Scientist: How does a binder satisfy a site that combines an exposed strand, charged lysines and a partly greasy helix? The target is a DUF1659 domain-containing protein from Priestia, and the design is a 94-residue minibinder.

Target sequence: MAEKIQHSSQLRLVLEQGIKEDGKPDLKTKSYMNIQPGSSADALITASETIASLQSLPLVEINEVVTFSLLK

Starting binder: SLRREIEKIVKEIYNGRKKKAKRKINRLSERYFSSPSQKKLGNVIKIALDALIDPPKDEVINVNVNFNDPEVMAILPEIAEEIKKIVAKVKAQQ

Here is the predicted structure of the unmutated complex.
């Protein structure tokens, strides 16, 4: 029976640092790697908002990047 | 002390010495993280201090954190508040 095993994940905060020359938002990211598997969306959002409260750029998006191993 | 070292790092950040601050954040992790509970605290402190540094571009920071851990979720806002107090102190001294 094949299994899908979640590895550690990356939590990505997308911050807005002004407007680019073409009029689109200038986005910067801070990513935190090696987040242990199984974190709920509620926990990740709460953590991200708490982390973002330490700096002044608007937090415009929160992403989780997850890798799975596929084992037979 | 740990608080004094954190204040030095905050001063480096607000004096624009981002690379020096990152080195000090990494050394702080090495000095204060010998037990499992100290490692949890250290990883949360590292995340919070790095959050003060405006990203020059896309940035990736290696942490070892479990956001399902109730101990982590309890200390994260407490550490954030303590760092905000230190930031206010450092800004008042400039």
């Amino acid at each position: 029976m094949a299994e899908k095993i979640q590895h550690s994940s990356q939590l990505r905060l997308v911050l807005e640092q002004g407007i680019k020359e073409d009029g689109k938002p200038d986005l910067k990211t801070k990513s935190y790697m090696n987040i242990q598997p199984g974190s709920s969306a509620d926990a990740l959002i709460t953590a991200s908002e708490t982390i973002a409260s330490l700096q002044s750029l608007p937090l415009v998006e929160i992403n989780e990047v997850v890798t799975f191993s596929l084992l037979k | 002390s740990l608080r004094r070292e954190i204040e030095k790092i905050v001063k480096e950040i607000y004096n624009g010495r981002k690379k020096k601050a990152k080195r000090k954040i990494n050394r702080l992790s090495e000095r204060y993280f010998s037990s499992p509970s100290q490692k949890k605290l250290g990883n949360v402190i590292k995340i919070a201090l790095d959050a003060l540094i405006d990203p020059p571009k896309d940035e990736v920071i290696n942490v070892n954190v479990n956001f399902n851990d109730p101990e982590v979720m309890a200390i994260l806002p407490e550490i954030a508040e303590e760092i905000k107090k230190i930031v206010a102190k450092v800004k008042a001294q400039q």

Colleague: All the structures and binding effects here are predictions, not measurements. The binder pairs a short strand with the target's strand, while its third and fourth helices and a loop cover the nonpolar surface nearby. Each mutant is compared with the template, the best design so far.

Scientist: What does V63→I do, in the loop after the binder's strand?

Colleague: The modelled interaction is about the same. Isoleucine keeps valine's packing against target Y32 and reaches target I35, but a backbone hydrogen bond to target N34 goes.

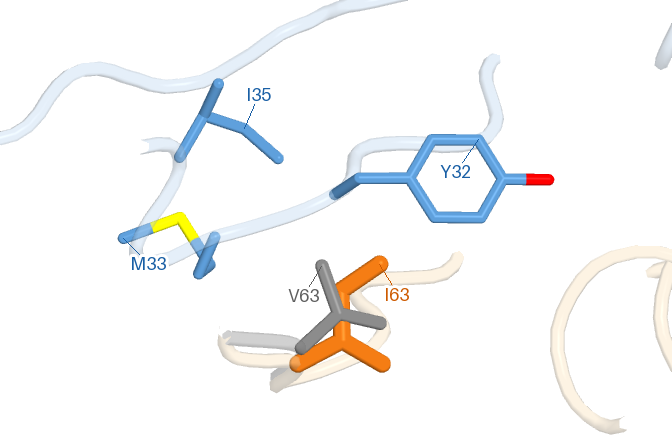
V63→I beside target Y32, M33 and I35, with the old side chain gray, the new one orange and target residues blue. In every panel, a dashed line is a polar contact in that particular model; the text goes by what most predictions agree on, which may be fewer bonds.

Scientist: And V60→I/L76→P?

Colleague: That is expected to hurt badly. V60, in the strand, lies against target S31 and M33, and L76 against target A47 and T50, but the mutant has no reliable docked arrangement. Proline may disrupt the fourth helix, though neither substitution is isolated.

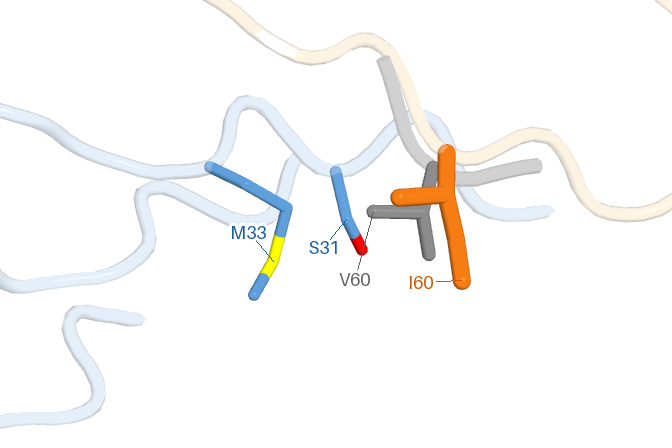
V60→I with target S31 and M33.

Scientist: What about D50→K/V60→T?

Colleague: Little change is expected. Position 50, in the third helix, loses its salt bridge to target K30 but keeps its backbone hydrogen bond, and binder A51 adds another, perhaps compensating. Threonine, branched like valine, still rests on target S31 and M33.

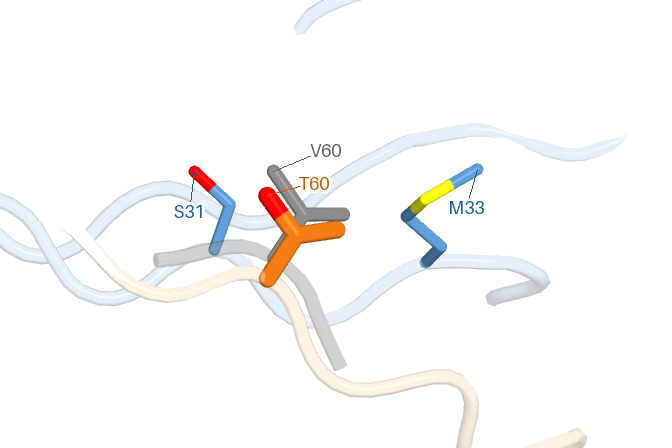
V60→T with target S31 and M33.

Scientist: How does V63→F/L76→Y fare?

Colleague: The modelled interaction gets much weaker. F63 still meets target Y32 but loses the bond to target N34. Y76 extends to target I51, while binder M73 leaves target A47. The larger rings may disturb the fit, but their shares are unclear.

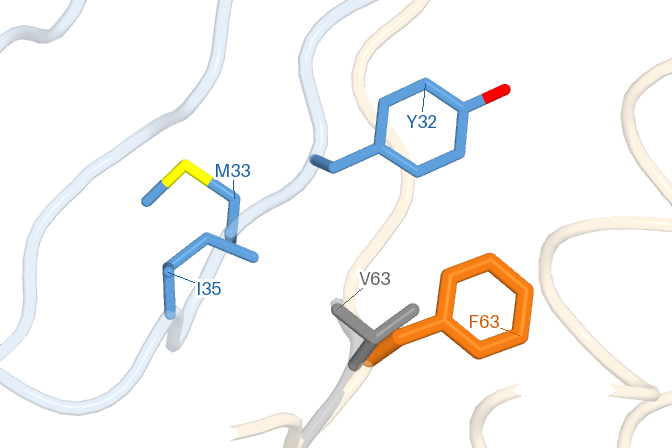
V63→F near target Y32, M33 and I35.

Scientist: What happens with F67→D/A80→I?

Colleague: It is expected to hurt greatly, and no convincing complex emerges. In the template, loop residue F67 nestles among target I35, L44 and A47, and A80 in the fourth helix touches target L54. Burying a charge, crowding the helices, or both could be responsible.

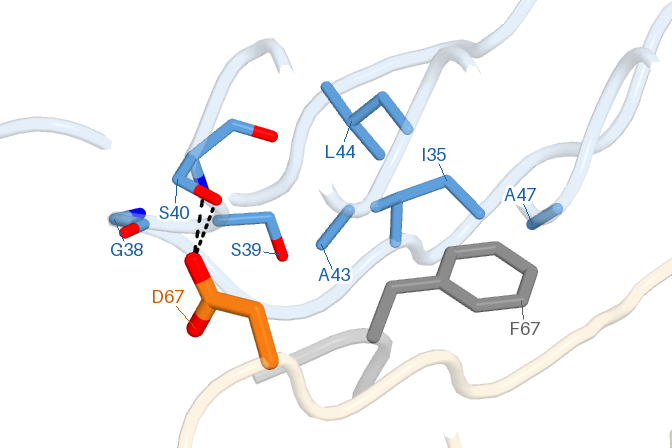
F67→D with target residues including I35, L44 and A47.

Scientist: And A80→W alone?

Colleague: The modelled interaction becomes far weaker. Tryptophan keeps target L54, adds target T50 and I51, and hydrogen-bonds to that threonine's backbone. However, binder M73 loses target A43 and A47, suggesting that the bulky ring wedges the helices apart.

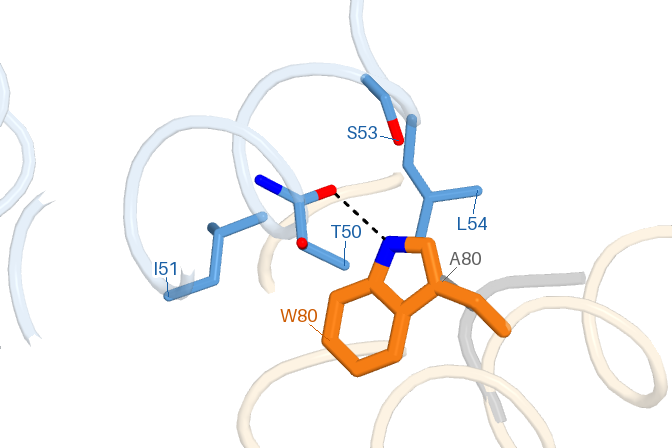
A80→W beside target T50, I51, S53 and L54.

Scientist: What does V63→D give?

Colleague: Essentially the same modelled interaction, even though aspartate has no lasting contact where valine meets target Y32, M33 and N34. Binder N66 takes over from N64 in hydrogen-bonding to target Q36. Position 63 seems to contribute little.

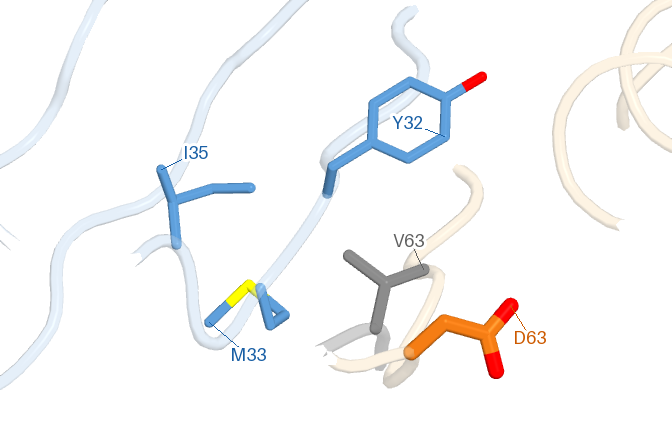
V63→D with target Y32, M33 and I35.

Scientist: How about D58→I/M73→L?

Colleague: The pair is expected to hurt. Loop position 58 gives up its hydrogen bond to target T29. In the fourth helix, methionine spans target A43, T46 and A47, whereas leucine only grazes the first. Either loss could matter.

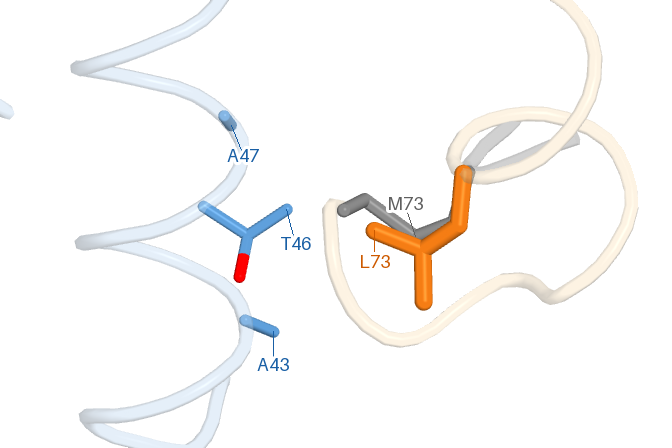
M73→L beside target A43, T46 and A47.

Scientist: What follows from F67→Q?

Colleague: A much weaker modelled interaction. Glutamine keeps target I35 but loses target L44 and A47, and nearby hydrogen bonds to target M33, Q36 and G38 disappear. A polar amide probably cannot anchor the loop in this nonpolar pocket.

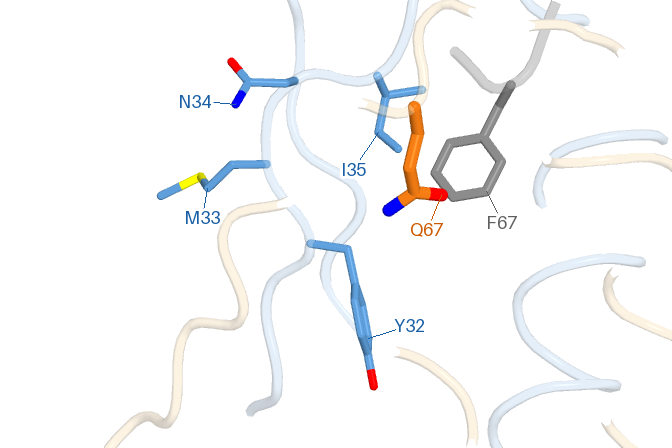
F67→Q near target Y32, M33, N34 and I35, with the old binder overlaid on the new pose.

Scientist: And F67→W/M73→L?

Colleague: The modelled interaction gets weaker. Tryptophan stays on target L44 and A47 but trades target I35 for L11, while L73 retains only target A43. The ring may be oversized or the leucine too short; this mutant cannot distinguish them.

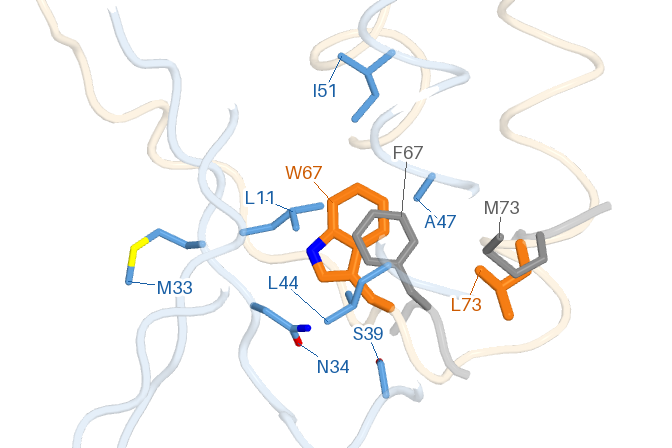
F67→W/M73→L with target residues including L11, L44 and A47.

Scientist: What do the loop substitutions P55→D/N66→D do?

Colleague: They are expected to help, and this mutant becomes the template. Proline's packing on target K28 and K30 gives way to a backbone hydrogen bond with K28. Binder D54 and E59 gain salt bridges to that lysine, and binder P56 bonds to target Q17. D66 lies against target Q36 as asparagine does. The loop around position 55 may present its acids better, but the credit belongs to the pair.

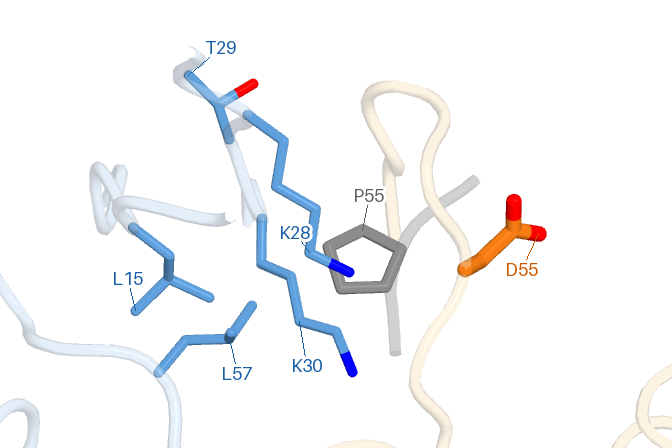
P55→D with target L15, K28, T29, K30 and L57.

Scientist: How does N68→S compare?

Colleague: The modelled interaction holds level, so N68 stays. This loop asparagine bonds to the backbone of target G38 and S40; the serine version makes a backbone hydrogen bond to target S39, apparently an adequate exchange.

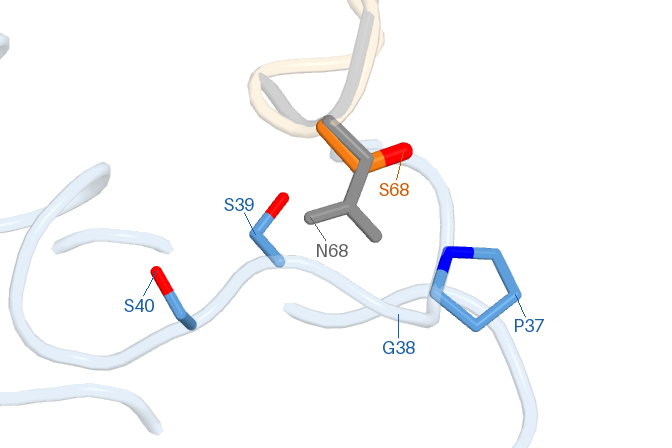
N68→S beside target P37, G38, S39 and S40.

Scientist: And K57→H/M73→L?

Colleague: That is expected to hurt. Loop residue K57 only brushes target K28 and T29, and histidine makes no lasting contact, while neighbouring hydrogen bonds to target Q17, K28 and T29 vanish. L73 again scarcely reaches the target helix. Every mutant containing it fares worse, which is suggestive, but it never appears alone.

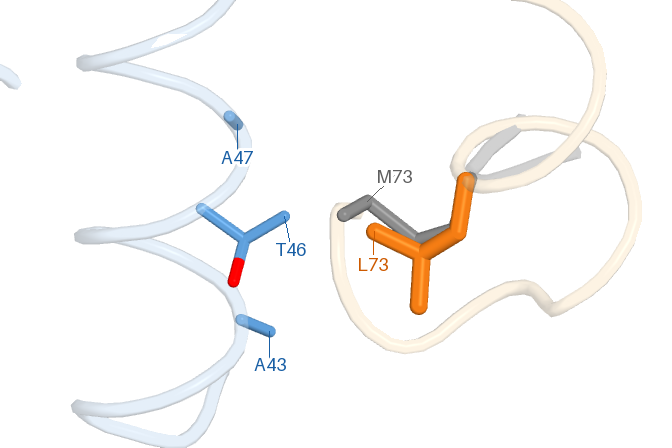
M73→L with target A43, T46 and A47.

Scientist: What about E59→Y, in the binder's strand?

Colleague: The modelled interaction weakens. Glutamate forms salt bridges with target K28 and K30 while its backbone pairs with target T29 and S31. Tyrosine keeps none of this, so the charge probably helps hold the strand in place.

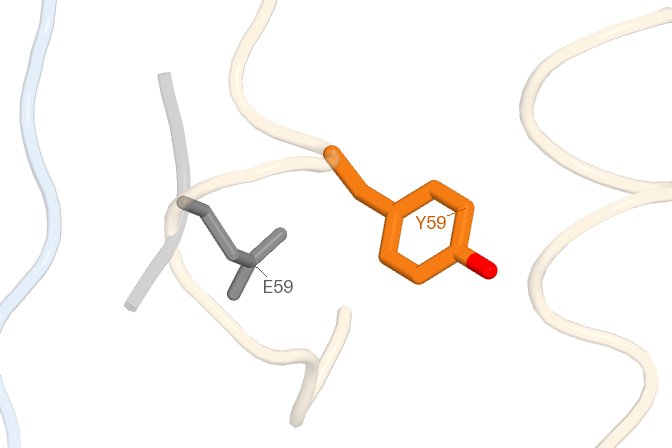
E59→Y with the old binder overlaid on the new pose and no target residue close enough to draw.

Scientist: What does P77→K do in the fourth helix?

Colleague: The modelled interaction gets stronger, and K77 joins the template. Proline skims target T50, and lysine only skims target T46 and T50. Binder L76 gains target I51, but other contacts go, so contacts alone do not explain it. Removing proline may let the helix form more regularly.

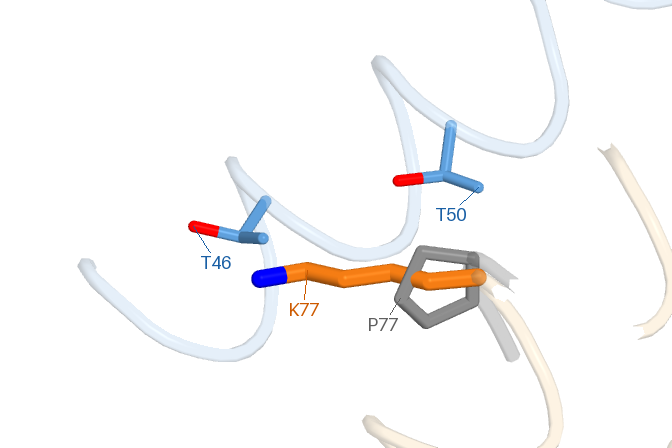
P77→K near target T46 and T50.

Scientist: And L76→Y by itself?

Colleague: It is expected to hurt. Tyrosine keeps target A47 and T50 and bonds to the alanine's backbone, but loses target I51, while binder F67 loses target L11. Leucine seems to fit between the helices better.

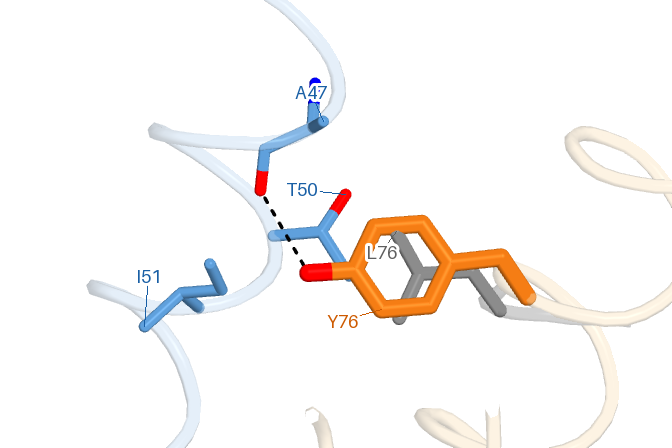
L76→Y beside target A47, T50 and I51.

Scientist: How does A51→Q fare in the third helix?

Colleague: The modelled interaction is weaker. Alanine touches only target L54; glutamine adds target I51 and Q55 and a hydrogen bond to target Y32. Yet binder E59 loses its salt bridge to target K28. That, or the cost of burying an amide, may outweigh the gains.

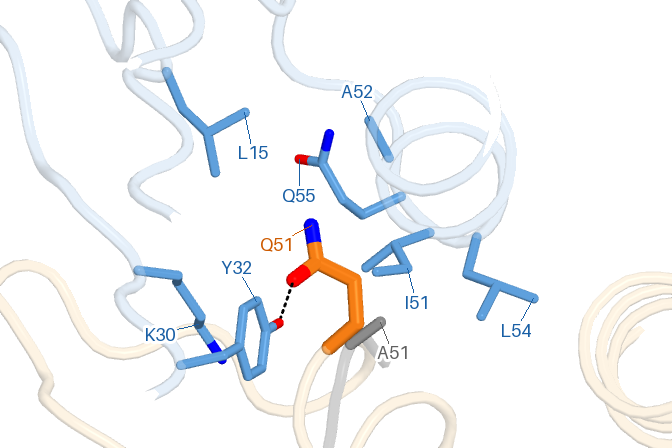
A51→Q with target residues including Y32, I51, L54 and Q55.

Scientist: What about F67→L?

Colleague: No real difference is expected, and the template keeps F67. Leucine holds target I35 and A47 without reaching target L11 or L44. Set against glutamine, this suggests that nonpolar character matters more than an aromatic ring.

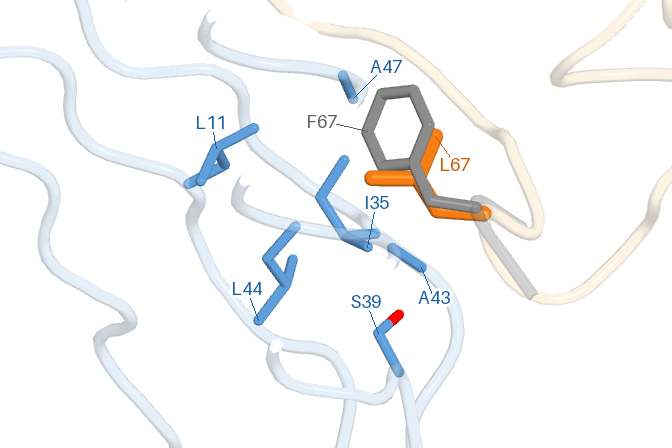
F67→L with target residues including L11, I35, L44 and A47.

Scientist: And I47→E, in the third helix?

Colleague: That is expected to hurt. Isoleucine covers target Y32 and I51. Glutamate instead forms a salt bridge with target K30, while binder D50 loses its own. The binder apparently sacrifices nonpolar packing merely to change the lysine's partner.

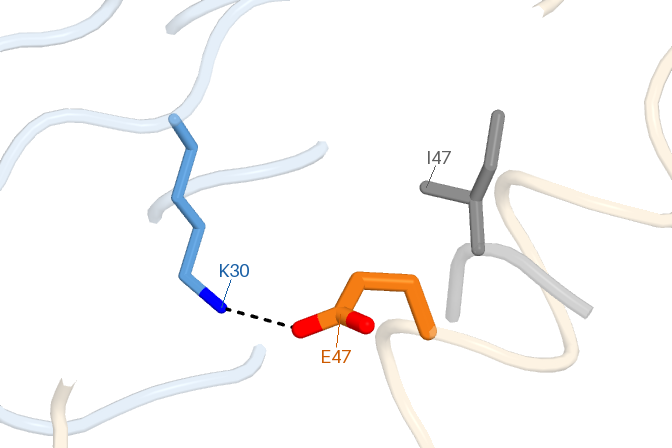
I47→E near target K30, with the old binder overlaid on the new pose.

Scientist: Which design is best overall?

Colleague: The one carrying P55→D/N66→D/P77→K, whose modelled interaction is far stronger than the starting binder's.

Final binder: SLRREIEKIVKEIYNGRKKKAKRKINRLSERYFSSPSQKKLGNVIKIALDALIDDPKDEVINVNVDFNDPEVMAILKEIAEEIKKIVAKVKAQQ

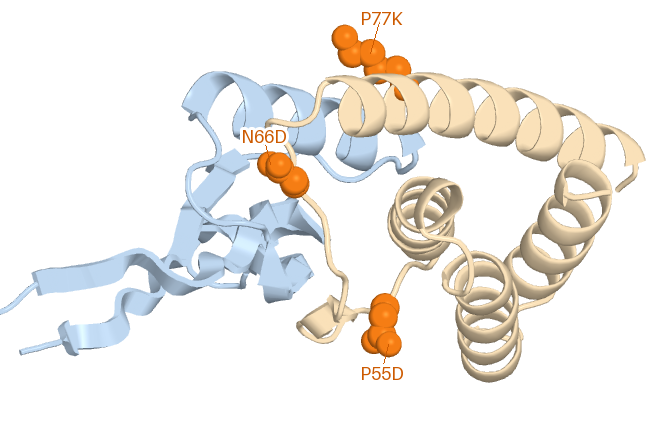
The final complex, with the target pale blue, the binder pale orange and side chains that differ from the start as orange spheres.

Scientist: So what does this target want from a binder?

Colleague: The predictions favor a strand around binder positions 59 to 61 paired with the target's backbone, with acids at 54 and especially 59 facing the target lysines. On the nonpolar surface they favor isoleucine at binder position 47, phenylalanine or leucine at 67, leucine at 76 and probably methionine at 73. Small alanines suit binder positions 51 and 80 beside target L54, and lysine is preferred to proline at 77. Binder positions 50, 60, 63 and 68 tolerate some change.

They argue against polar replacements at binder positions 47 and 67, losing the acid at 59, and larger side chains at 51, 76 and 80, even when these offer a new hydrogen bond.